# Fitting a nanobody to the small subunit of acetolactate synthase

The surface this nanobody covers has two parts: a helical face mixing charged and greasy side chains, and a neighbouring strand region with exposed backbone and a tryptophan. It belongs to the small subunit of acetolactate synthase from Gallaecimonas, shown here as a sequence that may be just one domain.

Target: MTESTLYITLRPAPAALERLLRLVRHRGFQLTQVQWHPQGVRLSVKHEHPLSHLTRQLEKLADVVSLTEEAV

Starting nanobody: QVQLVETGGGLVQPGGSLRLSCTASGFAFSSSIMTWYRQAPGKQRELVAVILEDPDNTNYTDSVRGRFTISRDNTKNMVYLQMNSLKPEDTAVYYCNVVDYNSWGQGTQVTVSS

Backbone model:
Amino acid sequence: MTESTLYITLRPAPAALERLLRLVRHRGFQLTQVQWHPQGVRLSVKHEHPLSHLTRQLEKLADVVSLTEEAV
Amino acid sequence: QVQLVETGGGLVQPGGSLRLSCTASGFAFSSSIMTWYRQAPGKQRELVAVILEDPDNTNYTDSVRGRFTISRDNTKNMVYLQMNSLKPEDTAVYYCNVVDYNSWGQGTQVTVSS
Repeated sequence: MTESTLYITLRPAPAALERLLRLVRHRGFQLTQVQWHPQGVRLSVKHEHPLSHLTRQLEKLADVVSLTEEAV
Repeated sequence: QVQLVETGGGLVQPGGSLRLSCTASGFAFSSSIMTWYRQAPGKQRELVAVILEDPDNTNYTDSVRGRFTISRDNTKNMVYLQMNSLKPEDTAVYYCNVVDYNSWGQGTQVTVSS
């Protein structure tokens, strides 16, 4: 079980954060921290699947401007 | 089917307190992530508070931090929002929501006015 932290910049759109959080959980990643700001969100997840399985899907969201993995 | 019912809203003076309750059904509540949102007239809905599966893991929007507390009771399938030191800018319809579903209840009106 690995824990990773992502910073995701979001477009200002209704329900953008909700769609992002739902995708994270549907892909089987367990949220352990959620911190939101007007510009985006910082998430921590525990996972057994490779993180790239999540980040590839997140990058497909129209709401996502950029995504950065924070160093462990 | 997912159902969310908010209660506990009302009219209160600035500096007062209210406790909102959300009764949830139709999903696996204890493994869910629950949220409170609010929507003031003419404004977009905003996320106010989140509580993760671990009830000690909570977070808040900056304008309510230190004044509002989200909590959950997994035995009753309930989420709460304790709102202290209320201000006129807290006036809104408050909604609970579950991250895994796009389902909304009717909400509960909170009005802070002298």

All structures and effects here come from computation, with no experiment behind them. Numbering runs sequentially along each chain, without an antibody scheme. Target residues are labelled as such, and all others are the binder's. Each round builds on the running best and is compared with it.

## Round 1: E53T + N102G

E53 in CDR2 grazes target R25 and Q30, while N102 in CDR3 brushes target R22. The predicted effect is strongly negative. The new residues stay marginal, and D100 stops nestling against target R25. Lost charge or a looser CDR3 could be responsible.

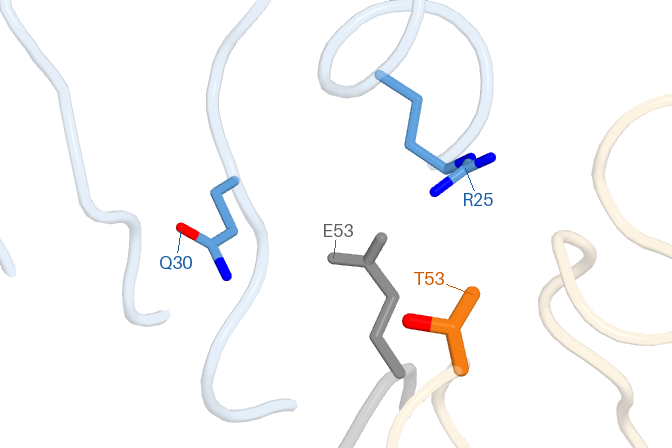
E53T near target R25 and Q30, with the old side chain gray, the new one orange and target residues blue. Here and below, any dashes link polar atoms that lie close in one sampled model; the discussion ignores those that don't recur across predictions.

## Round 2: I33Y + E53Q + V99E

I33 in CDR1 rests on target R25 and L31, V99 in CDR3 rests on target L21 and R25, and E53 is peripheral. The trio is expected to hurt badly. No reliable binding mode emerges, perhaps because a bulky ring and a charge disrupt a compact, greasy patch.

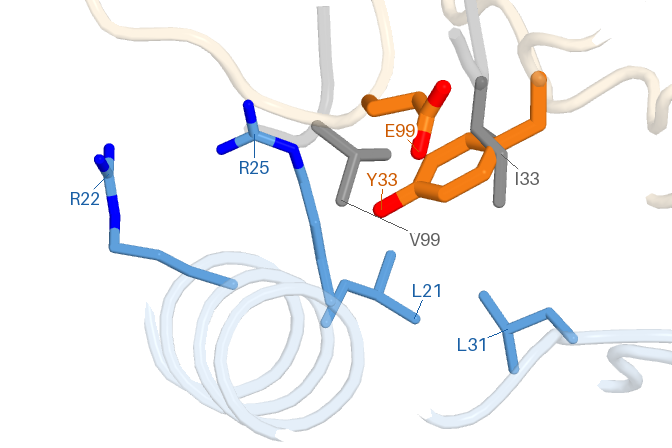
V99E and I33Y with target L21, R22, R25 and L31.

## Round 3: S31N + L52N + E53T

S31 makes a backbone hydrogen bond to target R25, L52 leans on target T32, and E53 skims target Q30. These substitutions are predicted to destabilize the complex severely. The binder's placement becomes uncertain, and losing leucine's nonpolar surface is one possible cause.

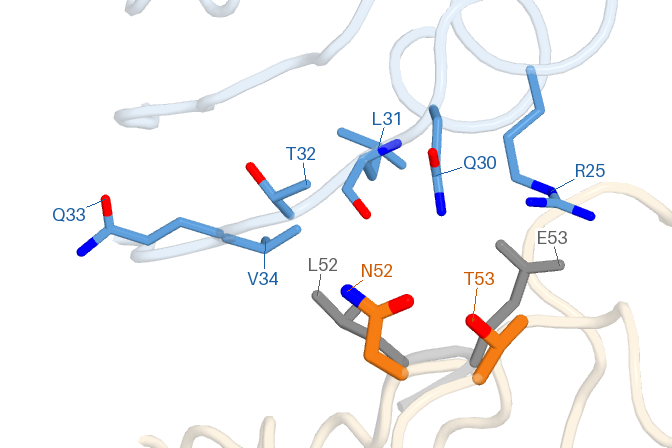
L52N and E53T overlaid on the earlier pose, near target R25 and Q30 through V34.

## Round 4: S31T + E53D + D100E

D100 forms a salt bridge with target R25, the arginine that S31 bonds to and E53 grazes. The predicted effect is large and negative, leaving no trustworthy pose. Every charge is preserved, so side-chain length or shape may matter here.

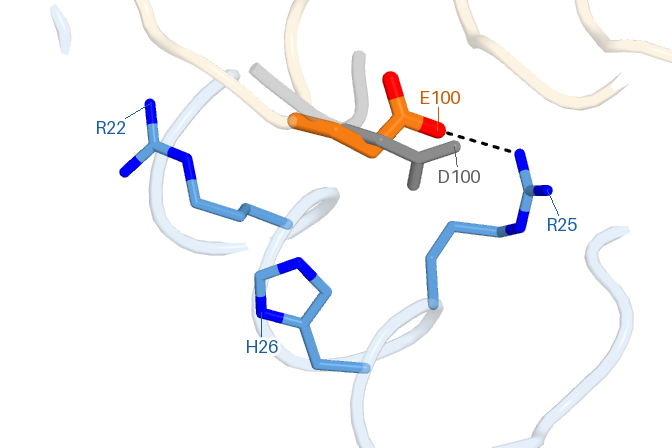
D100E beside target R22, R25 and H26.

## Round 5: D54N

D54 sits in CDR2 without any lasting target contact. Swapping its acid for an amide is expected to help, and D54N joins the running best. N54 also stays clear of the target, but L52 now reaches target Q33 and N57 hydrogen-bonds to the backbone of target T32. Removing a charge from this acidic loop may let it settle against the strand.

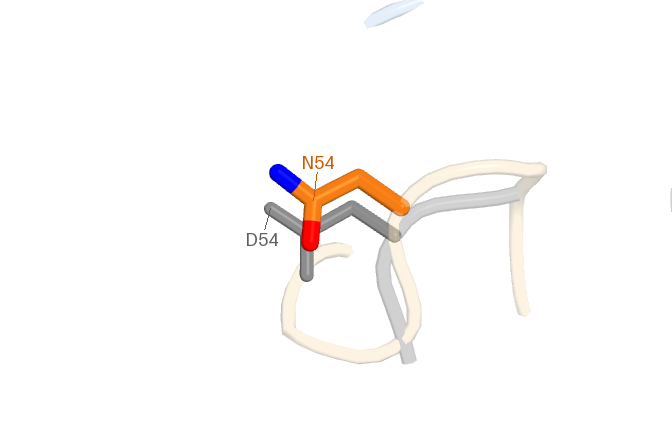
D54N, with no target residue close enough to draw.

## Round 6: S31L + L52V

S31 bonds to target R25, and L52 now lies across target L31, T32 and Q33. The pair is expected to hurt considerably. With no dependable pose to inspect, crowding by the larger residue at 31 is only a guess.

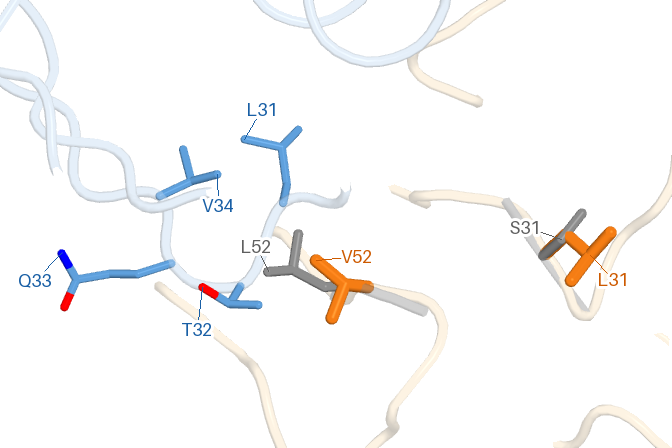
L52V and S31L overlaid on the earlier pose, with target L31 through V34.

## Round 7: I33V + N102D

I33 presses against target R25 and L31, while N102 only skirts target R22. The pair is predicted to stabilize the complex, and both are carried forward. V33 keeps contact with target R25, which V99 also touches, and D102 remains marginal. A smaller side chain may fit better, or an acid may suit the nearby arginines.

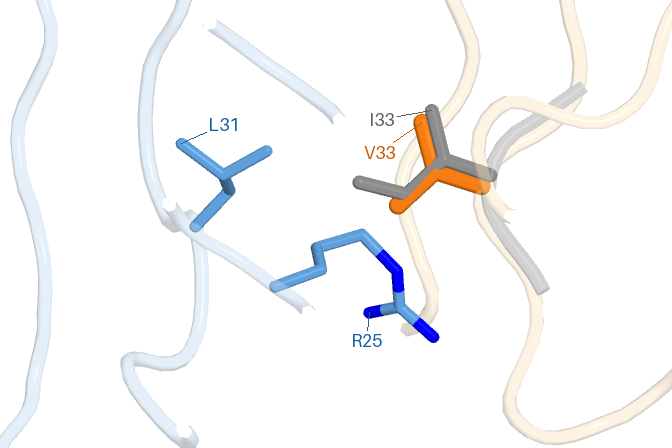
I33V beside target R25 and L31.

## Round 8: A28T + L52V + D56S

A28 and D56 have no steady partners, whereas L52 spans target L31 to Q33. The predicted effect is positive, and all three enter the running best.

T28 and S56 remain off the interface, and V52 holds target L31 and T32. Elsewhere, V33 regains target L31, V50 meets target V34, and framework R45 forms a salt bridge with target E18. Hydrogen bonds from Y37 to target E18 and from V99's backbone to target R22 disappear. The binder seems to reseat itself, though no single substitution can be credited.

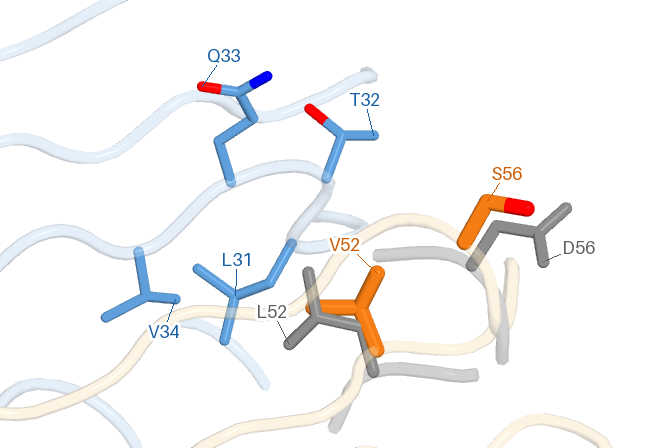
L52V and D56S near target L31 through V34.

## Round 9: V33D + Y101L

V33 sits against target R25 and L31, and Y101 brushes target R22. This combination is predicted to destabilize the complex greatly, and its arrangement is unresolved. Burying an acid beside a leucine could be costly, as could losing the aromatic ring.

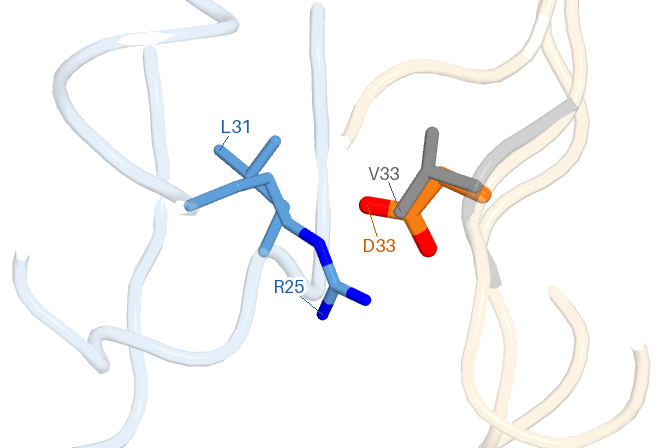
V33D overlaid on the earlier pose, beside target R25 and L31.

## Round 10: V52L + N59E

V52 touches target L31 and T32. N59 hydrogen-bonds to the backbone of target V34 and lies against that residue and target W36. The pair is expected to hurt.

L52 adds target Q33 and E59 adds target Q35, but the bond to target V34 vanishes, plausibly because glutamate lacks asparagine's donor group. The hydrogen bonds lost in round 8 return, while the R45 salt bridge and L47's backbone bond to target W36 go.

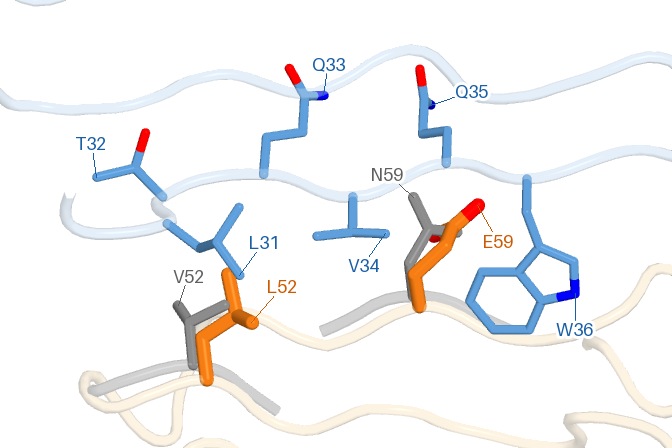
N59E and V52L along target L31 through W36.

## Round 11: S31G + E53R + D102E

S31 bonds to target R25, E53 now hydrogen-bonds to target Q30, and D102 lies near the similarly charged target E18. The predicted effect is sharply negative, with no convincing docking. Placing an arginine near the target's basic helix may contribute.

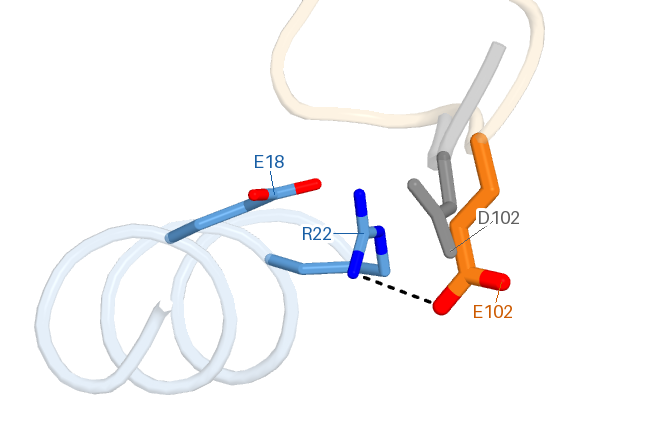
D102E with target E18 and R22.

## Round 12: E53Q + D100S + D102Y

E53 bonds to target Q30, and D102 neighbours target E18. D100 pairs with target R25 and makes a backbone hydrogen bond to target H26. Replacing these acids is expected to hurt a great deal.

Q53 keeps its bond and Y102 leans on target R22, but S100 merely touches target H26, and V33 leaves target R25. The missing salt bridge is a likely cause.

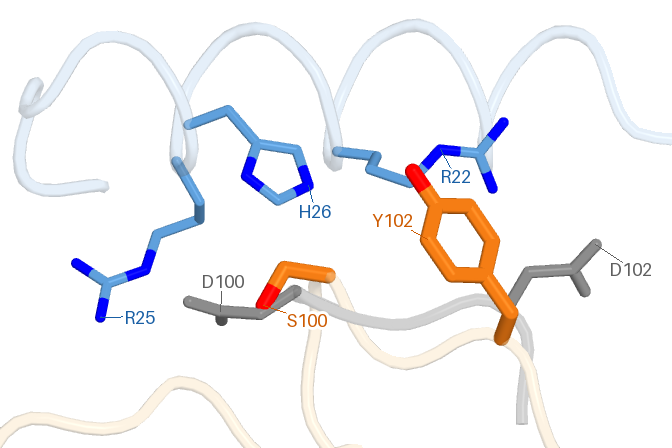
D100S and D102Y with target R22, R25 and H26.

## Round 13: V52L + D100E + Y101F

V52 rests on target L31 and T32, D100 engages target R25 and H26, and Y101 grazes target R22. The set is predicted to destabilize the complex.

E100 preserves aspartate's interactions, F101 stays peripheral, and L52 reaches target Q33. However, V33 loses target L31, as it also does in round 10, and V50 loses target V34. Leucine may prop its neighbours away from the strand.

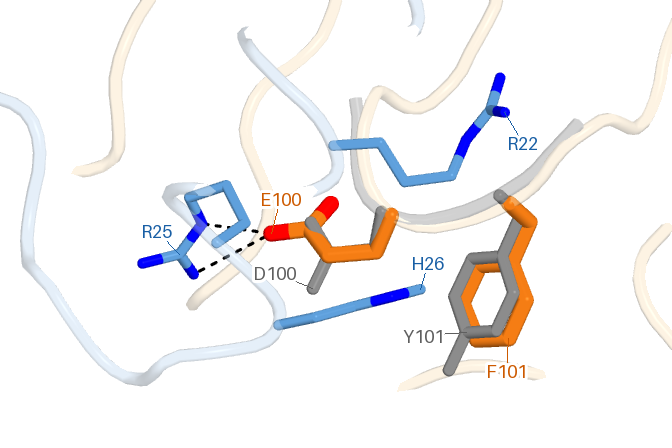
D100E and Y101F with target R22, R25 and H26.

## Round 14: V50Y + V99W

V50 sits on target V34 and W36, and V99 on target L21 and R25. Introducing aromatics is expected to hurt heavily. The binder finds no clear seat, probably because at least one site lacks room for a ring.

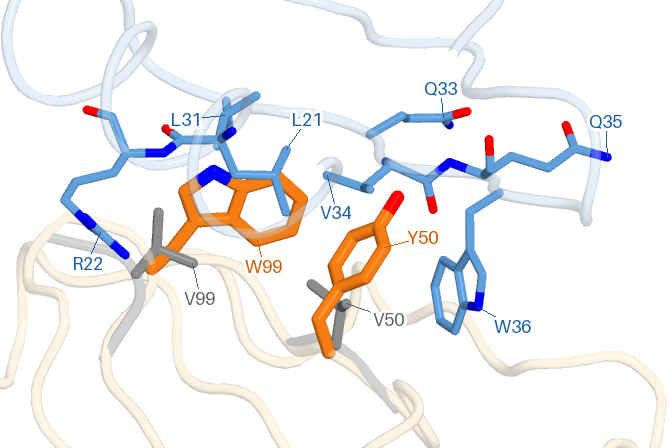
V99W and V50Y overlaid on the earlier pose, with target residues including L21, R22, V34 and W36.

## Round 15: D100T + Y101R + D102M

D100 holds target R25 and H26, Y101 skims target R22, and D102 is close to target E18. The predicted effect is strongly negative.

T100 touches both partners without the salt bridge or backbone bond, R101 stays marginal, and M102 meets target R22. V99 also loses target L21. A more positive CDR3 probably suits this arginine-rich face poorly.

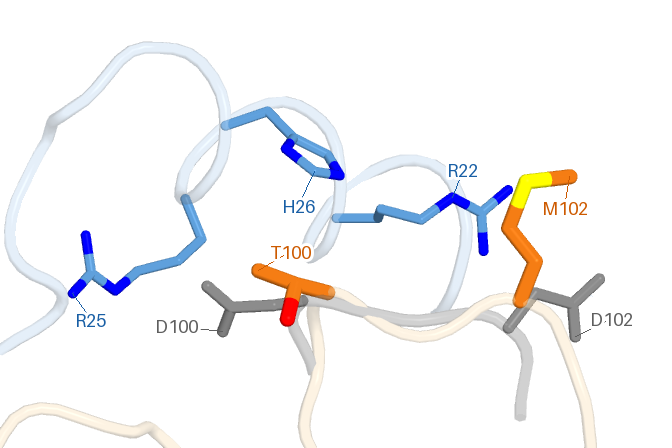
D100T and D102M with target R22, R25 and H26.

## Round 16: S31N + N57R

S31 bonds to target R25, and N57 to the backbone of target T32. The pair is predicted to destabilize the complex severely, leaving its geometry in doubt. A long arginine may be unable to reproduce asparagine's short reach to the strand.

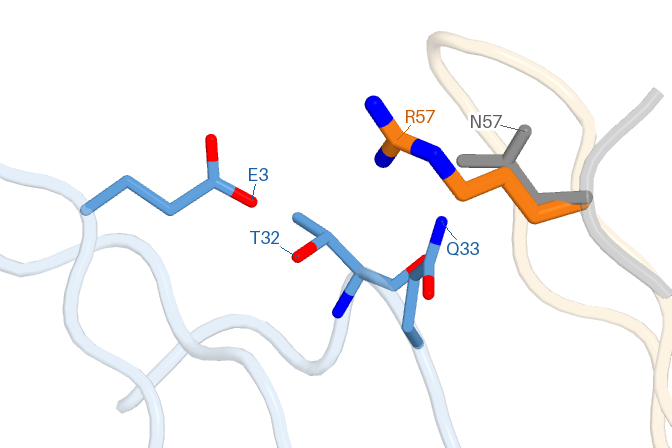
N57R overlaid on the earlier pose, near target E3, T32 and Q33.

## Round 17: Y101F

Y101 has only glancing contact with target R22. Removing its hydroxyl is expected to make little difference, and the running best keeps tyrosine. F101 grazes the same arginine, suggesting that the hydroxyl is dispensable.

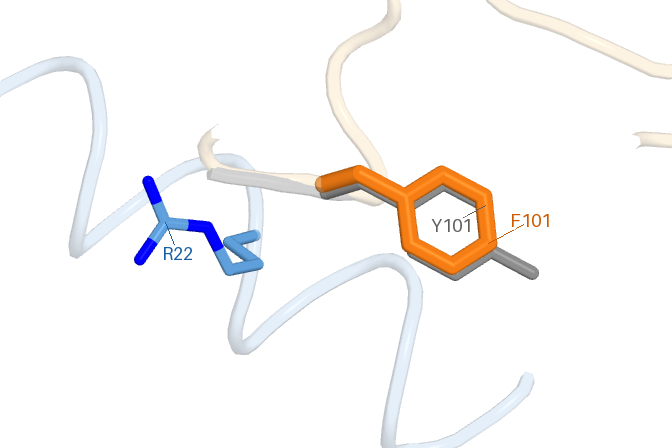
Y101F beside target R22.

## Round 18: V33I + N57G

V33 lies against target R25 and L31, while N57 bonds to target T32. The predicted effect is large and negative, with no credible pose. Earlier designs accommodate isoleucine, so suspicion falls on glycine, which removes the amide and may loosen CDR2, though neither is isolated.

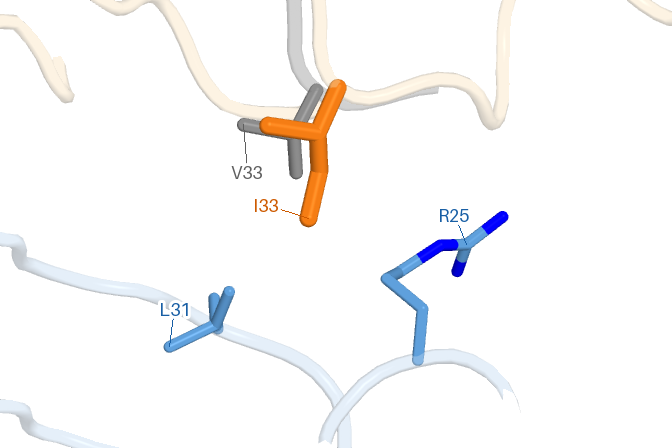
V33I beside target R25 and L31.

## Round 19: Y101S

Y101, still only brushing target R22, becomes a small polar residue. This is expected to hurt badly, and the binder can no longer be placed reliably. Its sparse contacts do not explain the result. Since phenylalanine is tolerated, the ring may support CDR3's shape.

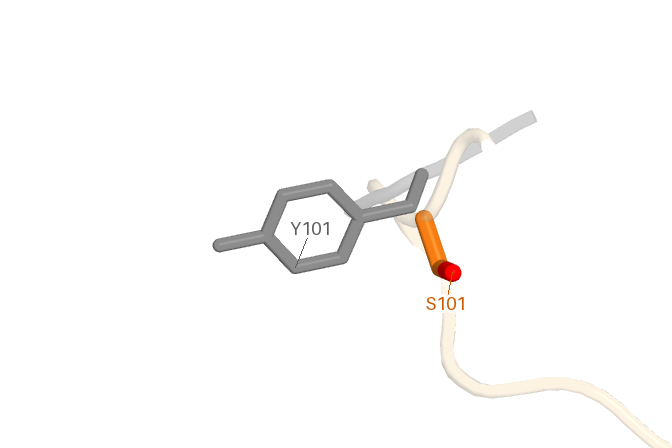
Y101S, with no target residue near enough to show.

## The final design: A28T + I33V + L52V + D54N + D56S + N102D

The overall best comes from round 8. It is predicted to be far better than the start, with a confidently modelled interface.

Final nanobody: QVQLVETGGGLVQPGGSLRLSCTASGFTFSSSVMTWYRQAPGKQRELVAVIVENPSNTNYTDSVRGRFTISRDNTKNMVYLQMNSLKPEDTAVYYCNVVDYDSWGQGTQVTVSS

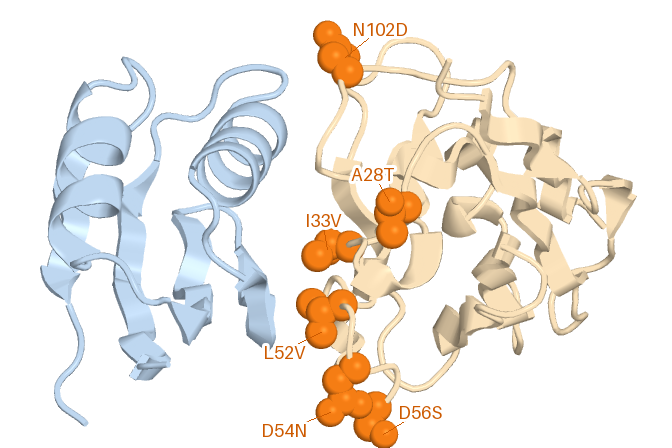
The final complex, with the target pale blue, the binder pale orange and side chains that differ from the start as orange spheres.

## What this target wants

On the helix, the predictions favor surrounding target R25 with an acid at 100, compact nonpolar side chains at 33 and 99, and the backbone of S31. Framework R45 supplies the countercharge for target E18.

Along the strand, they favor valines at 50 and 52, a hydrogen-bonding side chain at 53, and asparagines at 57 and 59 to bond with the target's backbone. L47 and T61 help cover target W36. Away from direct contact, they prefer asparagine to aspartate at 54 and an aromatic ring at 101.

They disfavor designs that put rings or charges at the small valine sites, strip the acid from 100, add arginines to the loops or replace S31. Those lessons come from combined substitutions, so they are less certain than the preferences at 54 and 101.